Student: The target is a T9SS type A sorting domain-containing protein from a Balneolaceae bacterium.

Target sequence: MLKFSAGGEFLYAATQGEGVFRYQLREVVTTSTEPSLDVPKQIRLNQNYPNPFNPSTVIRYSLAQAAMVQLEVFDTSGRKVATLVHRHKAAGEHTVTFDASKLSSGIYLYKLNANGHQISRKMTLVK

Starting minibinder: ELYADPDLIIRREPDGDYHVRVELYLGNSRGRPVAEMEYDPSTDTYISYRYARGVPRRLRREALRILRRAIEFAKRVIEELRRQQ

This is the structural model for those sequences.
């Protein structure tokens, strides 16, 4: 079933088992290309690079304020396979290298936990 | 046929609310995604679906399928994340 919102910018769809769909019209995003050394405004977890990776990848994250940080890696069944960071870190940008040489090819999740915020991302190991 | 591995971002705020974002890129481009979707698991609502200008209709349909599948994967991940609390 499809419905339009009163504002005309959304398309709603309700299907059994798939939830309600709401579509928004395309937006243009403008970004700065200049490097910045400013302290980040919010916690951020970047996509790992390279991705897919074999067997090492780099994970970058940023903190708006000093925090106790947990950065952990899980397989798709929810089993923790690595702890990459478990310590107090200052505000700013941080980098850690993950070596998955002992893990099987597949999908993994890396989860950043700091100051009650939690961000998870997916990465793909291809050996 | 478009075969890609969308980027998945699952965020949980301190109040416990989750938000899911999935982004699809062509090739190894890290500029602008060709399609993206946002999903609210607490209301089972797809908040938005957007795609880049000029993407052909056939590719838009394929991207929608891929992003919906990634959202279903994200739902399973969130269930596991909740069990770990």

Tutor: Every structure and outcome here is computed, and none is backed by experiment.

Student: Would P14M bind the target better or worse than the starting design?

Tutor: Far worse, by prediction. The binder's Pro14 sits in a loop just past its first strand, resting against the target's Gly116 and His117. With methionine, the binder has no reliable placement on the target. Proline's ring restricts the backbone, so it may hold this loop in a shape that a flexible residue cannot maintain.

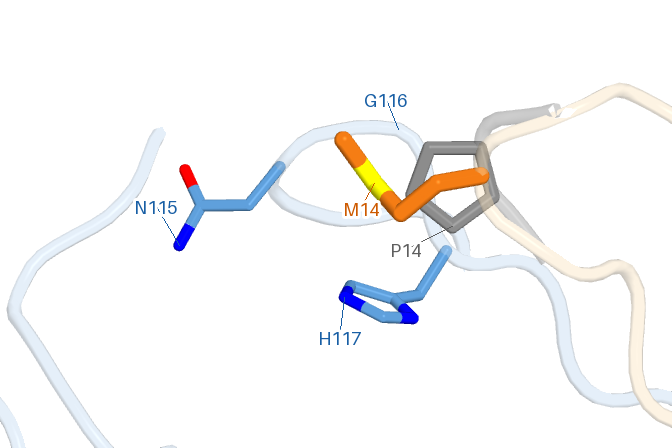
P14M beside target Asn115, Gly116 and His117, with the old side chain gray, the new one orange and target residues blue. These views use one predicted model apiece and draw its polar contacts as dashes; the discussion ignores those that don't recur across predictions.

Student: I can only afford designs that improve binding. Does P6K with R12V qualify?

Tutor: It doesn't; predicted binding falls sharply. The binder's Pro6, in the loop before the first strand, hydrogen-bonds through its backbone to target Lys122. Arg12, within that strand, pairs backbone to backbone with target Gln118. Both bonds could survive a side-chain swap in principle, yet the docking becomes uncertain. Lysine may loosen the loop, but either mutation could be responsible.

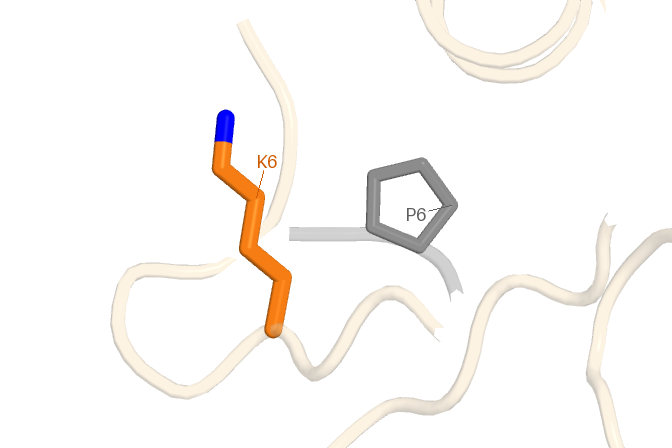
P6K, with no target residue near enough to be drawn.

Student: Quick question: does D7S with S48D improve binding?

Tutor: No, it is predicted to bind much worse. Asp7 begins the binder's first strand and lies against target Gln47, while Ser48, on the fourth strand, has no consistent target contact. No dependable complex emerges. Serine shortens the side chain at 7 and removes its charge, though the new aspartate could also disturb the binder's own sheet.

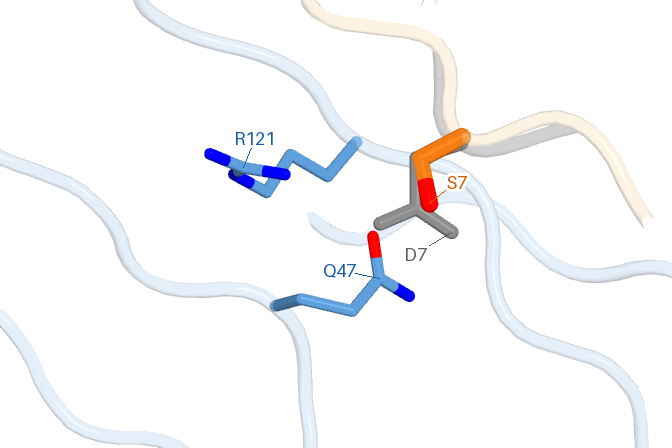
D7S near target Gln47 and Arg121.

Student: Is P14Y with R32W better or worse?

Tutor: Far worse in the prediction, with no clear binding position. Tyrosine replaces the compact proline that meets target Gly116 and His117, and tryptophan replaces a binder loop arginine with no lasting target contact. Since P14M does badly alone, losing proline is a plausible cause, but the tryptophan isn't tested separately.

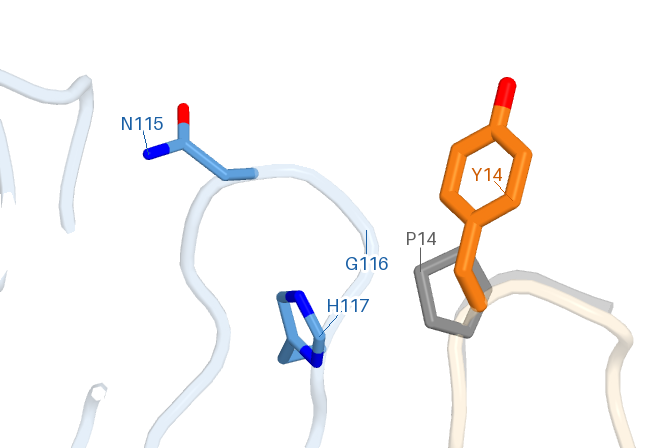
P14Y next to target Asn115, Gly116 and His117.

Student: Would D7Q with P14D earn a place in my budget?

Tutor: It wouldn't; expected binding drops steeply. The binder gives up both the aspartate touching target Gln47 and the proline at Gly116 and His117, and its placement becomes unreliable. Hydrophobic, aromatic and acidic replacements at 14 all appear in poor designs, which suggests that the proline's shape matters. That leaves little to conclude about glutamine at 7.

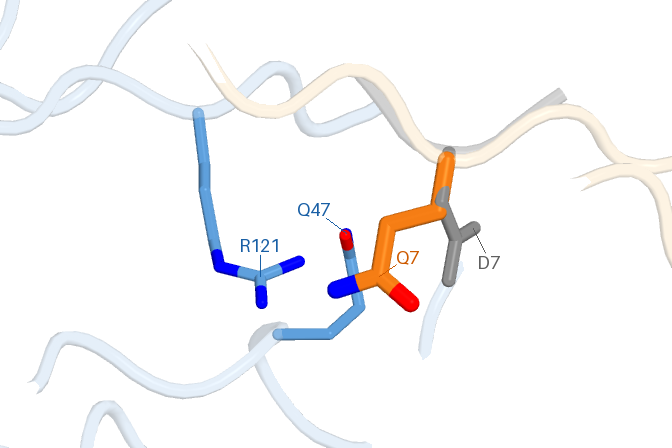
D7Q alongside target Gln47 and Arg121.

Student: Does E13D with R50S help?

Tutor: No, predicted binding is worse. The binder's Glu13, at the end of the first strand, hydrogen-bonds to target His117, whereas Arg50 on the fourth strand has no regular partner on the target. Aspartate keeps the charge with a shorter reach, and serine removes a long, positive side chain. The resulting arrangement is too uncertain to show which matters.

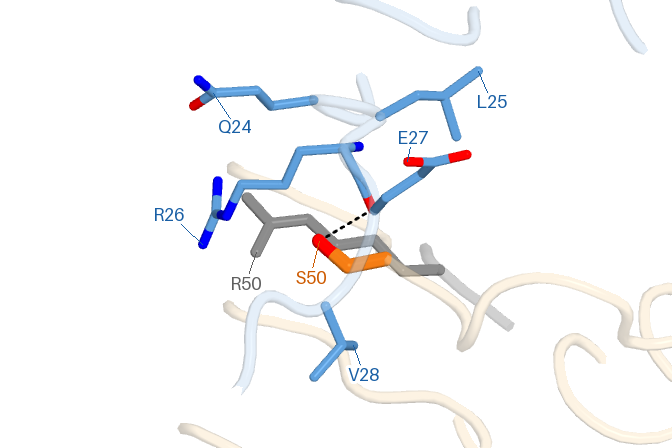
R50S with the target stretch from Gln24 to Val28.

Student: Which way does L8G with Y46D go?

Tutor: Toward much weaker predicted binding, with no settled docking. The binder's Leu8 lies against target Lys122, and leucine can nestle along lysine's hydrocarbon stem. Glycine removes that surface and tends to destabilize strands. Tyr46, on the binder's fourth strand, has no persistent target contact, but exchanging its ring for a charge could harm the fold too.

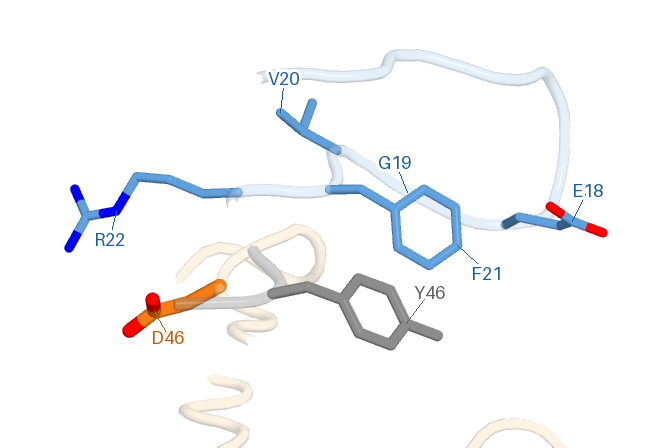
Y46D near the target stretch from Glu18 to Arg22.

Student: Is R12Y worth paying for?

Tutor: No; computed binding goes down a long way. The binder's Arg12 makes its hydrogen bond to target Gln118 through the backbone, which tyrosine also has, yet the complex can no longer be placed with confidence. The contacts don't explain this. Evidently a side chain can matter even where the visible bond belongs to the backbone.

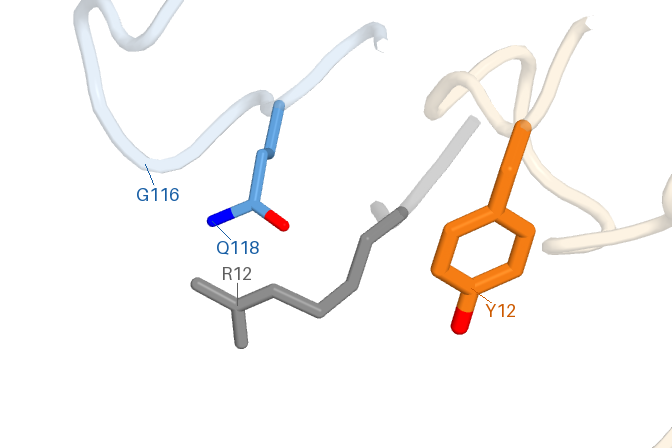
R12Y beside target Gly116 and Gln118.

Student: Do R53P and Q84A together make it bind better?

Tutor: No, the prediction is far worse. Arg53, in a binder loop, only grazes target Arg26. Gln84, near the end of the binder's helix, touches target Phe74 and hydrogen-bonds to Lys111 and the backbone of Gly78. Alanine cannot make those side-chain bonds, which may be why no trustworthy complex forms, although proline could also distort the loop.

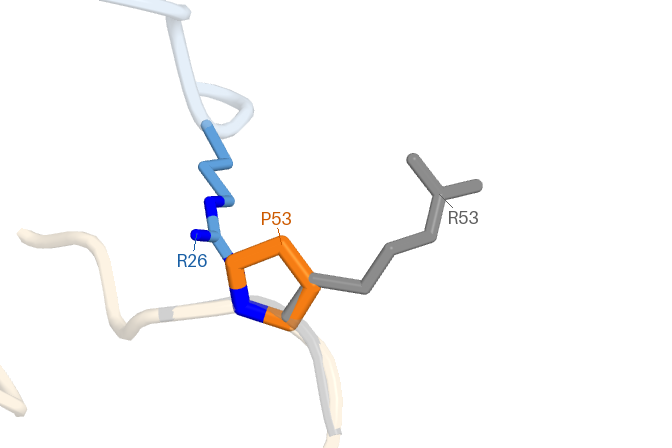
R53P near target Arg26.

Student: Would Y51V bind better or worse?

Tutor: Better, according to the prediction. Tyr51, on the binder's fourth strand, just brushes target Arg26. Valine has no consistent target contact, and the binder settles into a different position. Valine suits strands, and dropping the bulky ring may allow a better fit elsewhere, but that is inference. The working design now carries Y51V.

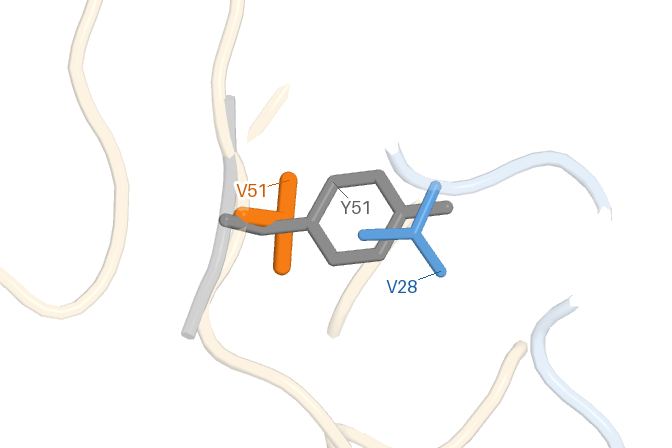
Y51V near target Val28.

Student: Building on that, does D7P with A52D make the cut?

Tutor: It doesn't; modelled binding is far below the working design's, and the docking is unresolved. Proline replaces the binder aspartate next to target Gln47 and, lacking a backbone NH, may disrupt the start of the strand. Ala52, on the fourth strand, has no stable target contact. Each replacement of Asp7 comes with a second mutation, so its own importance stays uncertain.

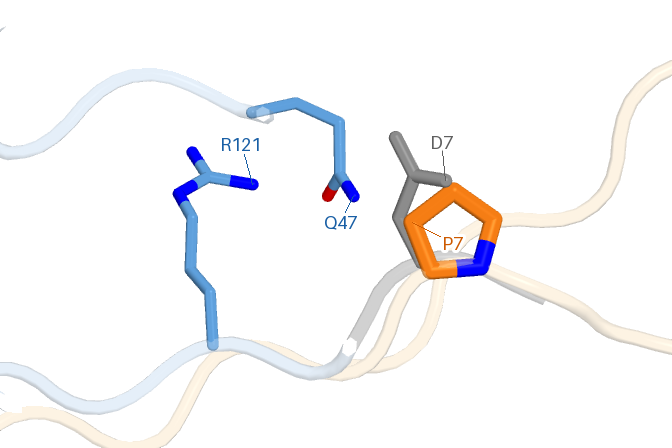
D7P by target Gln47 and Arg121.

Student: Does D5K with I10F raise binding?

Tutor: No, it is expected to bind much worse. The binder's loop residue Asp5 forms a salt bridge with target Lys122 and a hydrogen bond to Thr124. Lysine there would put like charges together. Ile10 pairs its backbone with target Ser120, and phenylalanine could crowd that strand pairing. No convincing complex remains; I suspect the charge reversal, but can't separate the two.

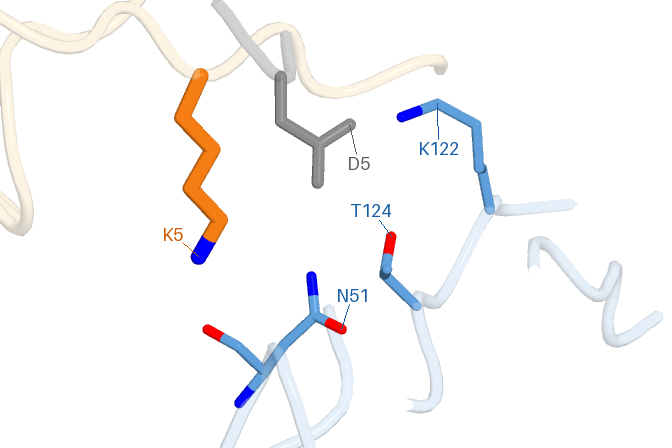
D5K among target Asn51, Lys122 and Thr124.

Student: How does P6V with V51Y compare with the working design?

Tutor: It is predicted to be far worse, with no reliable bound position. This restores the less favored tyrosine at binder position 51 and removes the proline whose backbone bonds to target Lys122. The starting design docks with Tyr51, so losing Pro6 probably contributes, perhaps by freeing a loop that needs to stay rigid.

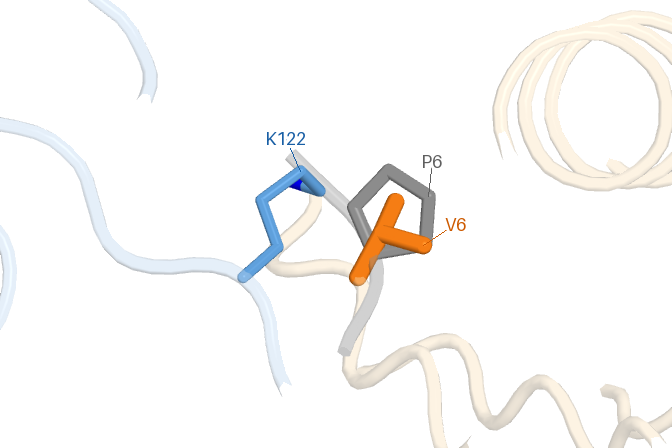
P6V next to target Lys122.

Student: Should I spend anything on E38D with G54D?

Tutor: Not for a gain; predicted binding is about level. Neither glutamate nor aspartate at 38, on the binder's third strand, holds a target contact. Gly54, in a binder loop, lightly touches target Leu11 and Leu25, and aspartate loses that touch as the binder repositions. These peripheral contacts seem to count for little, and the working design stays as it is.

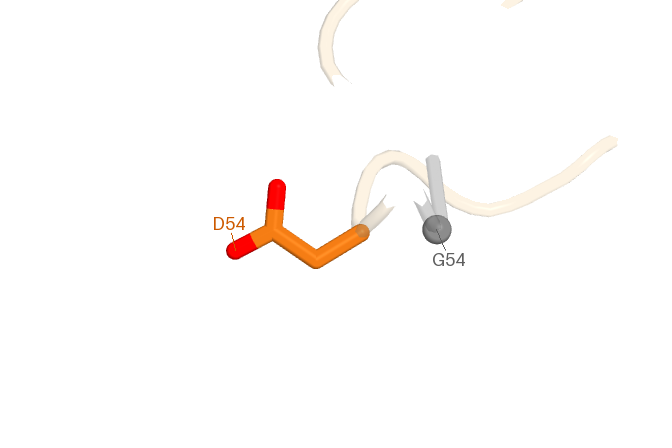
G54D, with no target residue close enough to appear.

Student: Do Y46F and L81Y improve binding?

Tutor: Yes, predicted binding goes up. Leu81, on the binder's helix, hardly reaches target Lys111 and Ser120. Tyrosine presses against both and hydrogen-bonds to Ser120, and the binder's placement adjusts. An aromatic ring with a polar tip suits a lysine stem beside a serine. Position 46 loses its hydroxyl and still has no firm target contact. Tyr81 is the likelier source of the gain, though it isn't isolated, and both mutations join the working design.

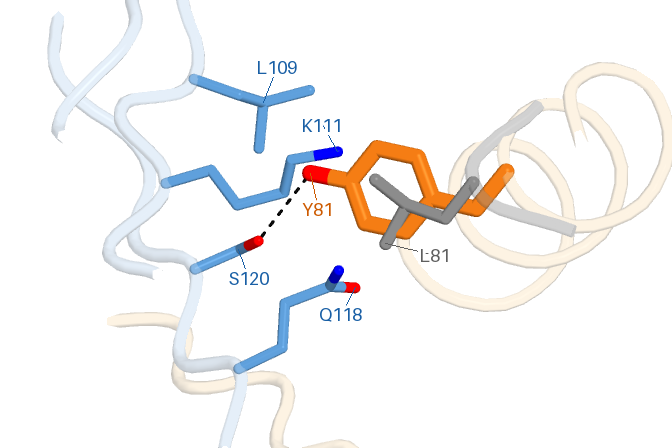
L81Y with target Leu109, Lys111, Gln118 and Ser120.

Student: Is D5N better or worse than that design?

Tutor: Far worse, as modelled. Asparagine is nearly the size of aspartate and can still hydrogen-bond, but it cannot form the binder's salt bridge to target Lys122. The docking becomes uncertain from this mutation alone. Together with the design containing D5K, that points to a need for negative charge here.

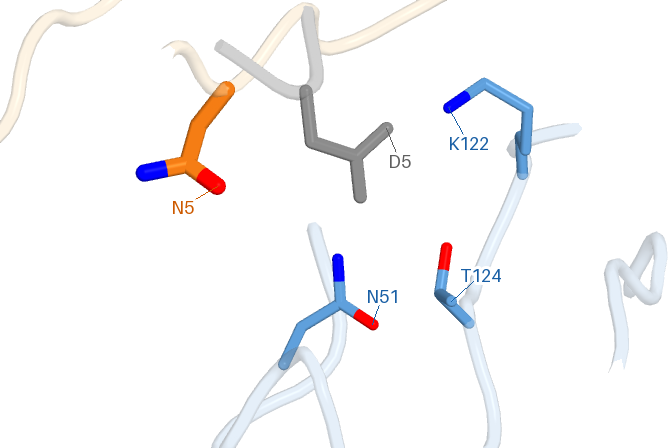
D5N facing target Asn51, Lys122 and Thr124.

Student: Does F73Y qualify as an improvement?

Tutor: It doesn't; predicted binding falls heavily. Phe73, on the binder's helix, sits against target Thr76 and Lys122. Tyrosine only skims those residues, along with Ile107 and Leu109. The binder moves, and its Gln84 loses the hydrogen bond to the backbone of target Gly78. The added hydroxyl probably fits poorly in this largely hydrophobic spot and displaces the helix.

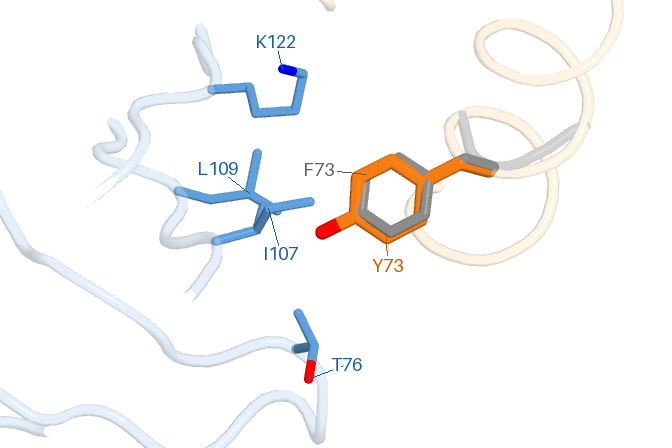
F73Y amid target Thr76, Ile107, Leu109 and Lys122.

Student: Does L8Q make it bind better?

Tutor: No, it binds much worse in the prediction, and no clear complex forms. Glutamine puts a polar amide where the binder's leucine lies against target Lys122. It could hydrogen-bond to a lysine, but this result, like the design containing L8G, suggests that the position needs hydrophobic bulk.

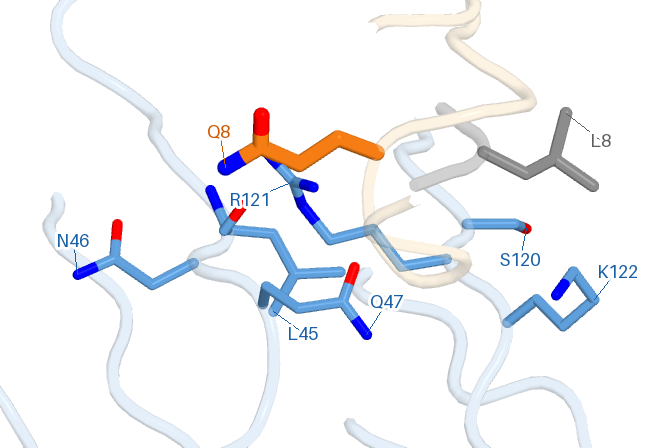
L8Q surrounded by target Leu45 to Gln47 and Ser120 to Lys122.

Student: Would I9E with E13D bind better or worse?

Tutor: Better, by prediction. Ile9, on the binder's first strand, rests against target Arg121. Glutamate keeps that contact, adds a salt bridge to the arginine and also touches Ile119. Meanwhile Asp13 gives up the hydrogen bond to target His117, only brushing it and Gly116, and the binder shifts. The salt bridge plausibly drives the gain, though Glu9 is never tested alone. E13D also appears in the poorer design with R50S, so its own effect is unclear. Both mutations are kept.

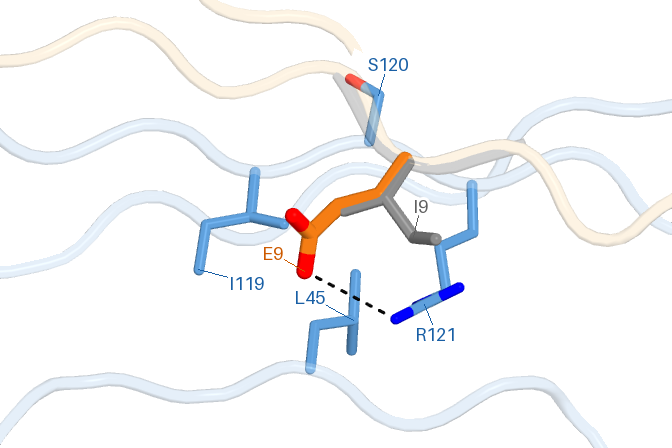
I9E beside target Leu45, Ile119, Ser120 and Arg121.

Student: Which design is best overall?

Tutor: That one, carrying I9E, E13D, Y46F, Y51V and L81Y. It is predicted to bind far better than the starting design, with a confidently modelled interface.

Final sequence: ELYADPDLEIRRDPDGDYHVRVELYLGNSRGRPVAEMEYDPSTDTFISYRVARGVPRRLRREALRILRRAIEFAKRVIEEYRRQQ

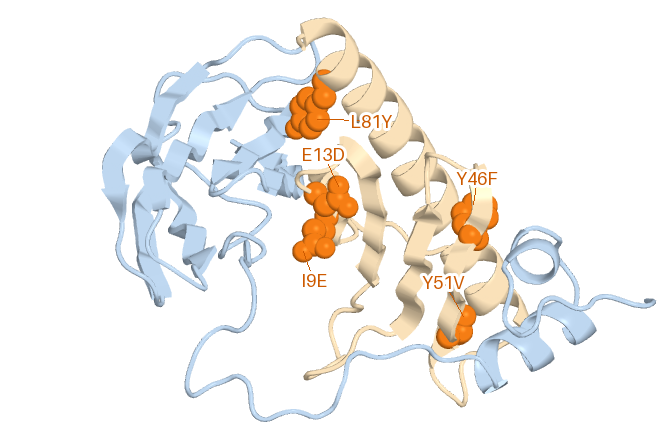
The whole final complex, with the target pale blue, the binder pale orange and side chains that differ from the start as orange spheres.

Student: So what does this target want from a binder?

Tutor: The predictions favor a strand laid along the target's Gln118 to Lys122, with backbone bonds from binder Ile10 and Arg12. Acidic residues should meet the target's positive charges, binder Asp5 at Lys122 and probably Glu9 at Arg121. Position 8 appears to need a hydrophobic side chain, and the prolines at 6 and 14 seem to shape the flanking loops.

On the binder's helix, they favor Phe73 against target Thr76, Ile107 and Lys122, Val77 against Leu109, Tyr81 at Lys111 and Ser120, and Gln84 bonding to the backbone of Gly78. In the final model, binder Phe46 also meets target Ala14, and binder Arg57 forms a salt bridge with target Glu18, though neither contact is tested alone. At binder position 51, valine is preferred to tyrosine.

The predictions argue against removing the charge at binder position 5, making 8 polar, putting tyrosine at 12, replacing either proline or adding a hydroxyl at 73. Even changes as small as D5N and F73Y are predicted to cost a great deal.